Client: The target is a DUF4377 domain-containing protein from Aliidiomarina soli, possibly just one domain of it: MSRHIKRMCFSLVFILAGCNSSENDEIDNAQVYQVEVAAKPTYAEPGTMHVNTLYVIATGLDGPDVRAGAITGFNHRFGSSYRLEIRRYPSTSSNEADYVHELVQVLEENEDPAGTVYEYPQVTLVDEPVYVNSQGSYMMGPYPFLCGEGVDCDTLVEMNQSGGVVRIELTLTGGDIPVTLTDWD

The starting design is a 68-residue minibinder: MKIYYLVRFPDGTSIRVERTELGKVRQVTLPDGTIYTFFQSKDEKALFVQVKKKGAERSKIYRGERIN

Where do they meet?

Consultant: Every structure and outcome here is computed, and none is measured in an assay. The site includes a target helix carrying Thr155, Glu158 and Met159, the loop through Gln161 and Ser162, and strands bearing Gly164, Arg167 and Asp183 to Asp185. The binder brings Phe39, Phe48 and Ile61 against Met159, with charged residues nearby. Each variant is compared with the template, meaning the best design so far.

Client: What does R58K do? The binder's loop residue Arg58 lies against the target's Arg167 and Asp185 and forms salt bridges with Glu169 and Asp183.

Consultant: Predicted affinity is about the same, so the template stays. Lysine loses the Glu169 bridge but keeps the other contacts, and the binder's Ser59 gains a hydrogen bond to Asp185. Keeping the positive charge seems sufficient in this setting.

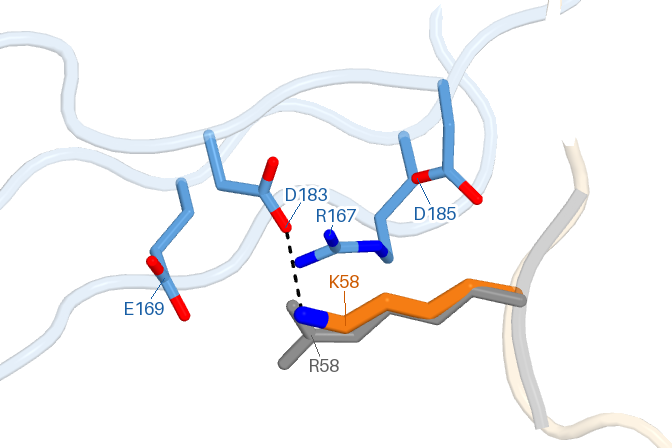
R58K beside Arg167, Glu169, Asp183 and Asp185, with the old side chain gray, the new one orange and target residues blue. Here and below, any dashes link polar atoms that lie close in one sampled model; the text counts only contacts that most of the models share.

Client: What about I61V with N68D? In the binder's sixth strand, Ile61 touches the target's Met159, Trp184 and Asp185, while Asn68, at the chain's end, has no lasting contact.

Consultant: This variant is a better predicted binder and becomes the template. Val61 keeps Trp184 and Asp185 but leaves Met159, and Asp68 stays clear of the target. The binder's Gln50 and Ser59 gain hydrogen bonds to Asp185, and its Asp43 moves away from the similarly charged Glu158. The smaller valine may let the strands settle closer, though this pair alone cannot show which substitution matters.

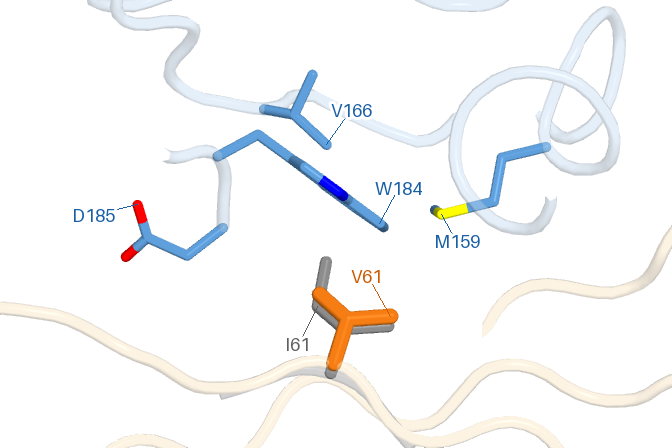
I61V with the target's Met159, Val166, Trp184 and Asp185.

Client: And Q40T? Gln40, in the binder's fourth strand, only grazes the target's Ser162.

Consultant: Predicted binding is essentially unchanged, and Gln40 stays. Threonine brushes Ser162 just as lightly, so the interface gains nothing obvious.

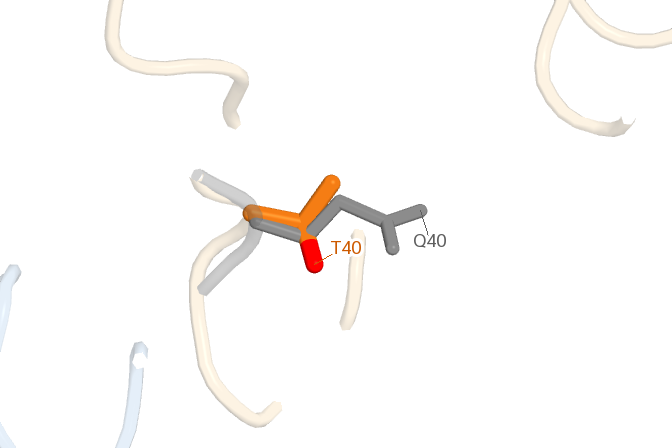
Q40T, with no target residue near enough to draw.

Client: Suppose Q40H comes with S59D. Besides that light touch at position 40, the binder's loop residue Ser59 hydrogen-bonds to the target's Asp185 through both backbone and side chain.

Consultant: Together they are predicted to impair binding severely, and neither is kept. The variant has no reliable placement on the target. Aspartate would replace a hydrogen-bond donor with a negative charge facing Asp185, a plausible cause, but the histidine may also contribute.

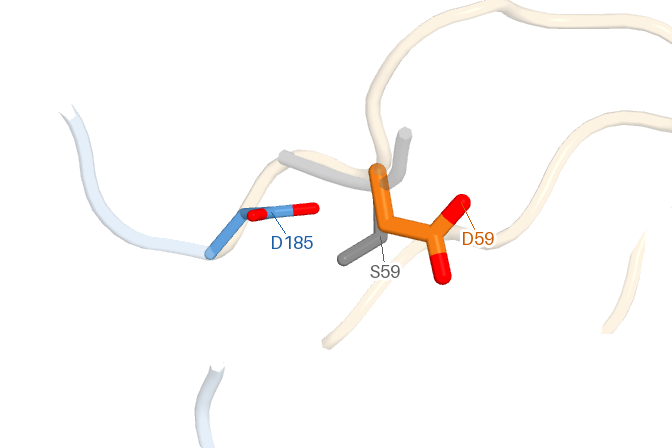
S59D near the target's Asp185, with the variant laid onto the earlier design's pose.

Client: How does F39T fare? In the template, Phe39 on the fourth strand rests against the target's Gly163 and Gly164.

Consultant: Predicted affinity is higher, and Thr39 joins Val61 and Asp68 in the template. It only skims Met159, Ser162, Gly163 and Gly164. The binder's Phe48 loses contact with Ser162, Gln50 loses a hydrogen bond to the Val165 backbone, and Asp43 is near Glu158 again. Those changes hardly explain a gain. Perhaps a small residue suited to strands fits this glycine-lined surface more easily than a bulky ring.

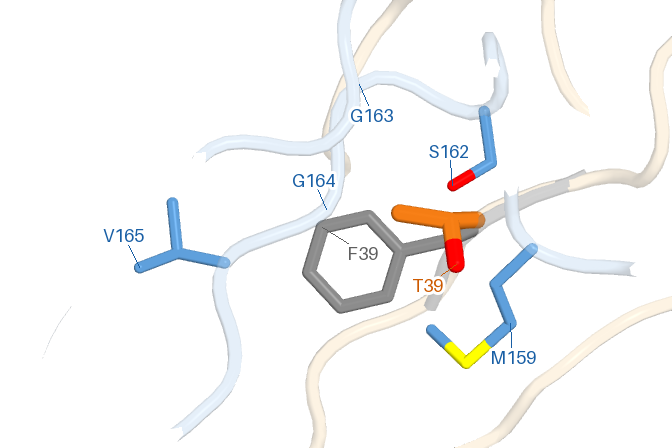
F39T with the target's Met159, Ser162, Gly163, Gly164 and Val165.

Client: What happens with V61I? The binder's Val61 sits against the target's Trp184 and Asp185.

Consultant: The variant is a far poorer predicted binder, so valine stays. Isoleucine retains both contacts and reaches Met159 again, but an added contact need not mean a better fit. Its extra carbon may crowd this spot. This also suggests that valine contributes to the earlier gain alongside N68D.

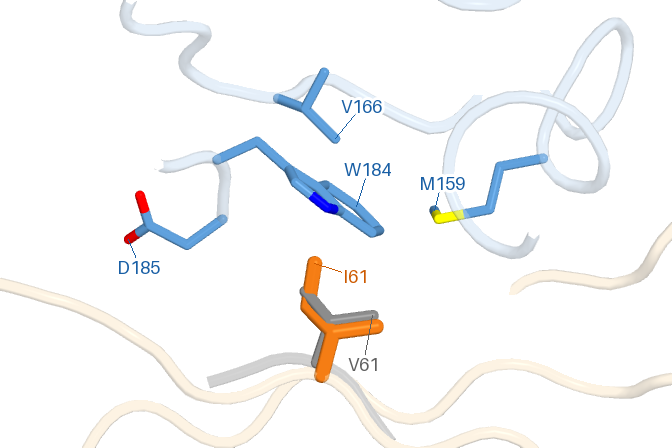
V61I with the target's Met159, Val166, Trp184 and Asp185.

Client: Take K42R. Lys42, in a binder loop, lies along the target's Gln161 and hydrogen-bonds to it.

Consultant: The two are about level by the score, and lysine remains. Arginine still lies against Gln161 but lacks the hydrogen bond. A long, positively charged side chain may matter more here than that particular bond.

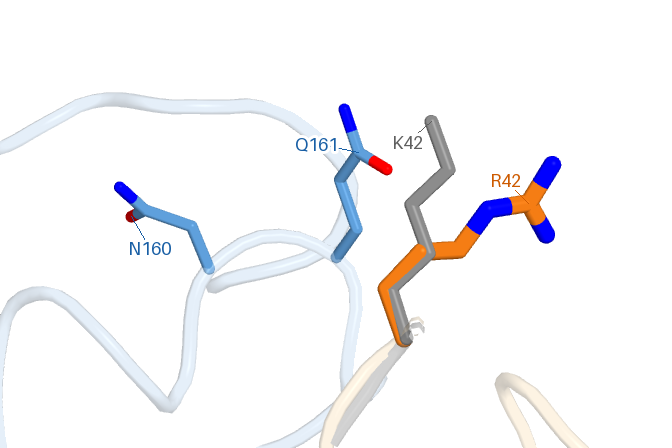
K42R beside the target's Asn160 and Gln161.

Client: What of K42Y with R63K? Lys42 has that Gln161 contact, and Arg63, in the binder's sixth strand, forms a salt bridge with the target's Glu158.

Consultant: Predicted affinity is much lower, with no dependable pose, and both are discarded. Tyrosine removes a flexible positive side chain, while lysine offers Glu158 less reach and fewer hydrogen-bond donors than arginine. Either or both could be responsible.

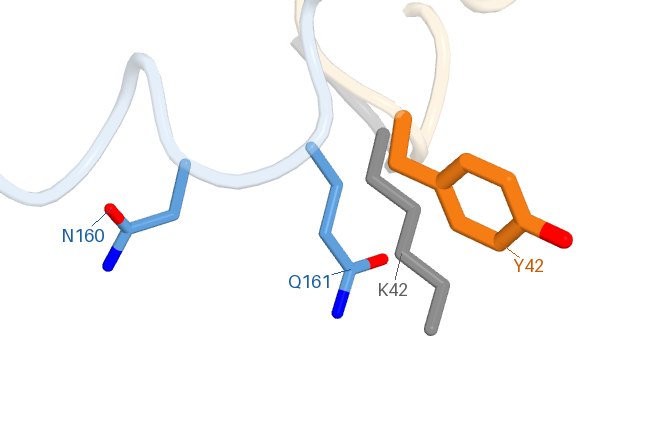
K42Y beside the target's Asn160 and Gln161.

Client: And R63Y alone, replacing the binder's salt-bridge partner for Glu158?

Consultant: It is predicted to diminish binding sharply, so Arg63 is retained. The binder no longer docks convincingly. A neutral ring cannot pair with the glutamate's charge, which suggests that this bridge helps anchor the binder to the target's helix.

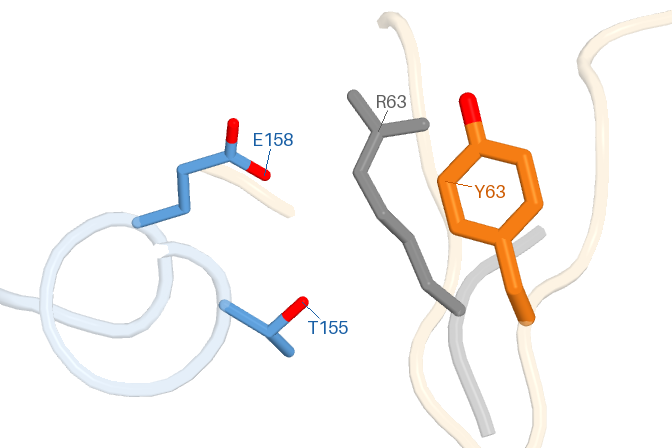
R63Y with the target's Thr155 and Glu158.

Client: Consider S41Y with R58L, both in binder loops. Ser41 touches the target's Glu158. Arg58 now forms its salt bridge with Glu119, while still lying against Arg167 and Asp185.

Consultant: The pair is far inferior by the score and is dropped. With no trustworthy pose, new contacts are unknown. Tyrosine may be too bulky beside the helix, and leucine cannot form a salt bridge, but their effects cannot be separated.

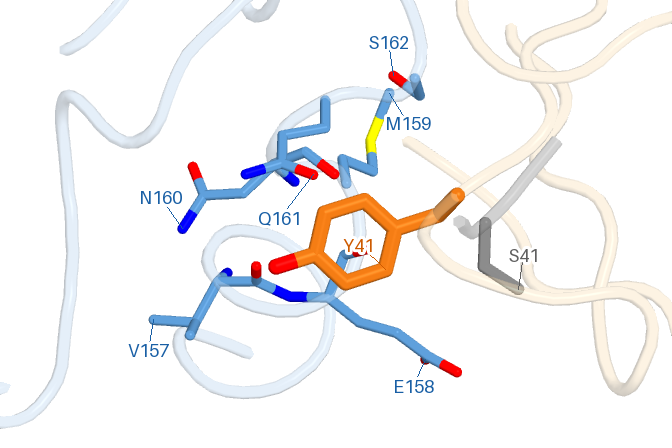
S41Y near the target's Val157 through Ser162, with the variant laid onto the earlier design's pose.

Client: How about R58E? The binder's arginine pairs with Glu119, but it also sits near the target's positive Arg167.

Consultant: Predicted binding falls steeply, no credible pose emerges, and the template stands. Glutamate might seem a good partner for Arg167, yet Glu119, Asp183 and Asp185 surround the spot. The patch as a whole is acidic and probably repels it.

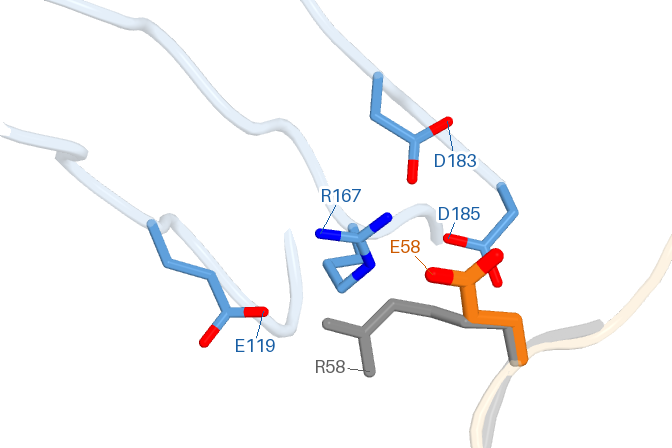
R58E among the target's Glu119, Arg167, Asp183 and Asp185, with the variant laid onto the earlier design's pose.

Client: What does K42L do to the binder, given that Lys42 both touches and hydrogen-bonds to Gln161?

Consultant: It gives a much poorer predicted binder whose position is uncertain, so lysine is kept. Since arginine is tolerated without the hydrogen bond, losing that bond is unlikely to be the whole cause. Leucine is shorter and uncharged, probably a poor match for this polar target loop.

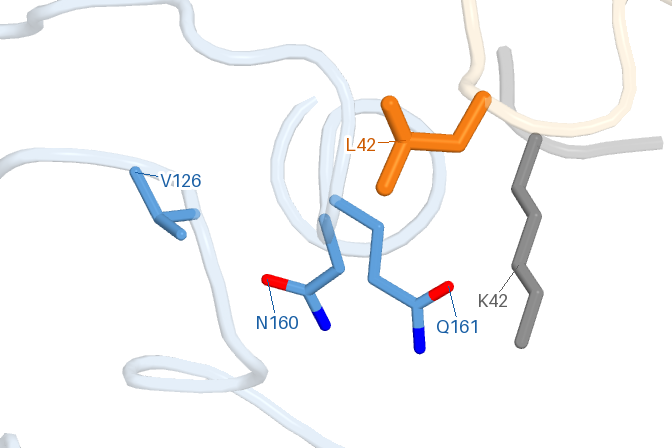
K42L with the target's Val126, Asn160 and Gln161.

Client: What about Q40T on the present template, with Thr39 next door? Gln40 still makes only glancing contact with the target's Ser162.

Consultant: Here it is predicted to improve binding, and Thr40 is carried forward. Its contact with Ser162 is just as faint, so contacts do not explain the gain. Threonine favors strands and may steady this one, but since it makes little difference beside Phe39, any benefit seems to depend on its neighbor.

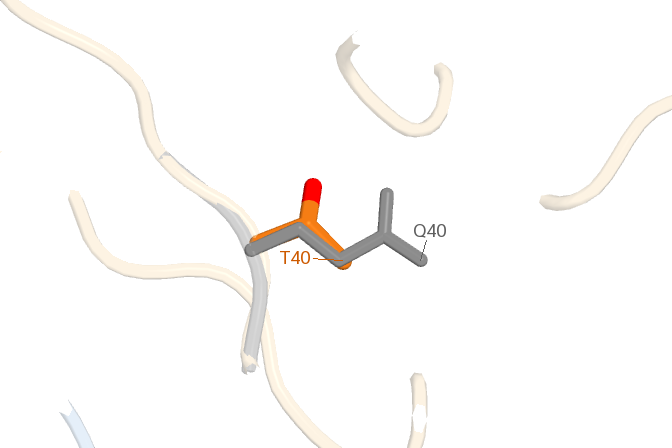
Q40T, with no target residue within drawing range.

Client: And R58K on this template? The binder's Arg58 bridges to Glu119 and lies against Arg167 and Asp185.

Consultant: Predicted affinity is now far lower, and arginine stays. Lysine still touches Arg167 and forms a bridge with Asp183, but it loses Glu119 and the Asp185 contact. In the starting design, where lysine is tolerated, it keeps Asp185 and has no Glu119 bridge to lose. The present arrangement seems to need arginine's longer reach and broad charged tip.

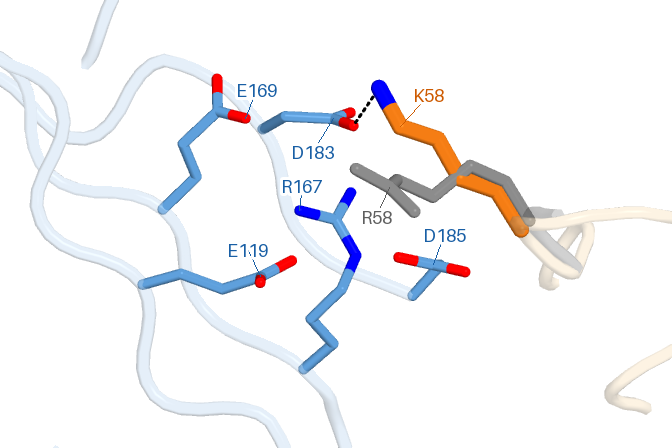
R58K with the target's Glu119, Arg167, Glu169, Asp183 and Asp185.

Client: Where does K52L come out? Lys52, in the binder's fifth strand, has no persistent contact with the target.

Consultant: Predicted binding hardly moves, and the template is unchanged. Leucine makes no lasting contact either, which fits a position outside the interface that accepts both side chains.

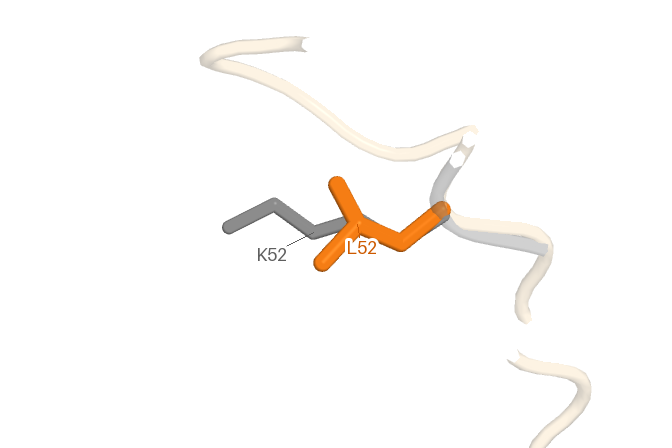
K52L, with no target residue close enough to show.

Client: What about S14V with Q27E? Ser14 and Gln27 lie in the binder's second and third strands, and neither stays in touch with the target.

Consultant: The variant is inferior by the score, so neither is adopted. The new residues also make no regular contact, leaving the decline unexplained. Glu27 adds negative charge against an acidic target, and Val14 could affect the fold, but both ideas are speculative.

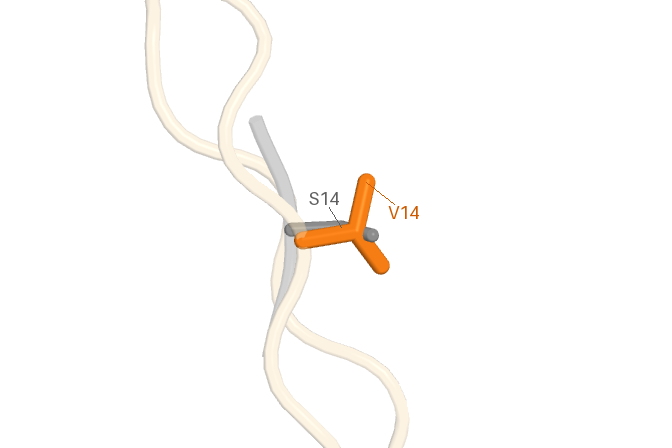
S14V, with no target residue near enough to appear.

Client: And R26L? Arg26, also in the third strand, holds no stable contact with the target.

Consultant: It is predicted to impair binding, and Arg26 remains. Leucine does not engage the target, although the binder's Val25 now touches Gly163 and Phe48 regains Ser162. Those additions do not account for a loss. Removing a positive charge may weaken long-range attraction or disturb the binder's own sheet.

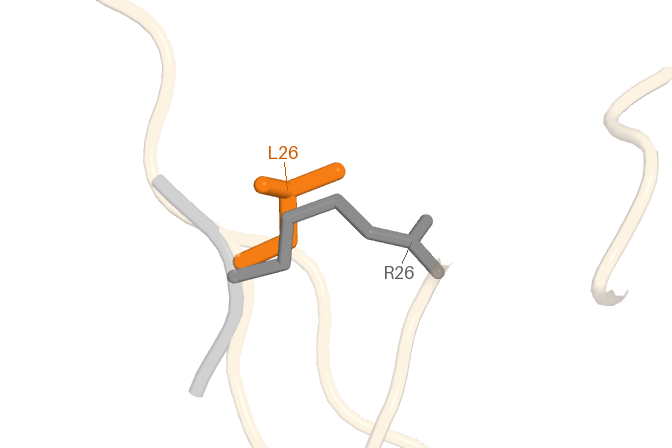
R26L, with no target residue close enough to draw.

Client: What does D43N do? The binder's loop residue Asp43 sits near the target's Glu158, and both are negative.

Consultant: Predicted affinity is lower, so aspartate is kept. Asparagine removes the apparent repulsion but forms no lasting target contact, and the interface does not explain the result. Aspartate may help shape the loop that presents Lys42.

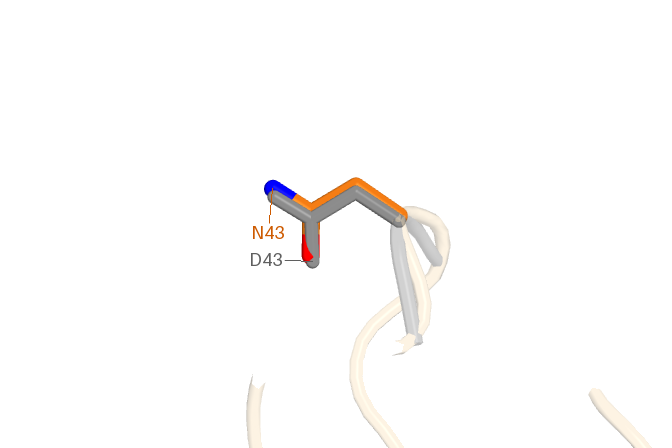
D43N, with no target residue near enough to show.

Client: Which design is best overall?

Consultant: The template carrying F39T, Q40T, I61V and N68D. It is a far better predicted binder than the start, with a confidently modelled interface.

Its sequence is: MKIYYLVRFPDGTSIRVERTELGKVRQVTLPDGTIYTFTTSKDEKALFVQVKKKGAERSKVYRGERID

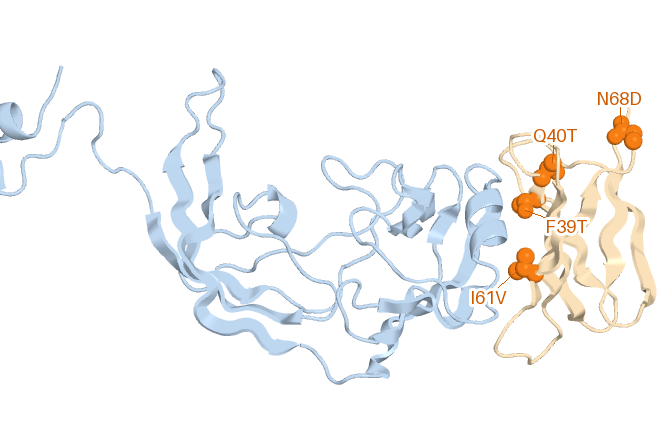
The whole final complex, with the target pale blue, the binder pale orange and side chains that differ from the start as orange spheres.

Client: So what does this target want from a binder?

Consultant: The predictions favor positive side chains around a snug center. On the binder, that means Arg63 paired with the target's Glu158, Arg58 reaching Glu119 and Asp185, and lysine or arginine at 42 beside Gln161. Phe48 covers Thr155, Glu158 and Met159, while Gln50 and Ser59 hydrogen-bond to Asp185, though none of those three is varied alone. Compact residues are favored at 61, valine against Trp184, and at 39 and 40, threonines by Ser162.

The predictions argue against isoleucine at 61, leucine at 42, tyrosine at 63, and glutamate or, in this arrangement, lysine at 58. Acidic residues facing Asp185 look risky. They also favor keeping Arg26 and Asp43, even though neither makes an obviously helpful contact with the target.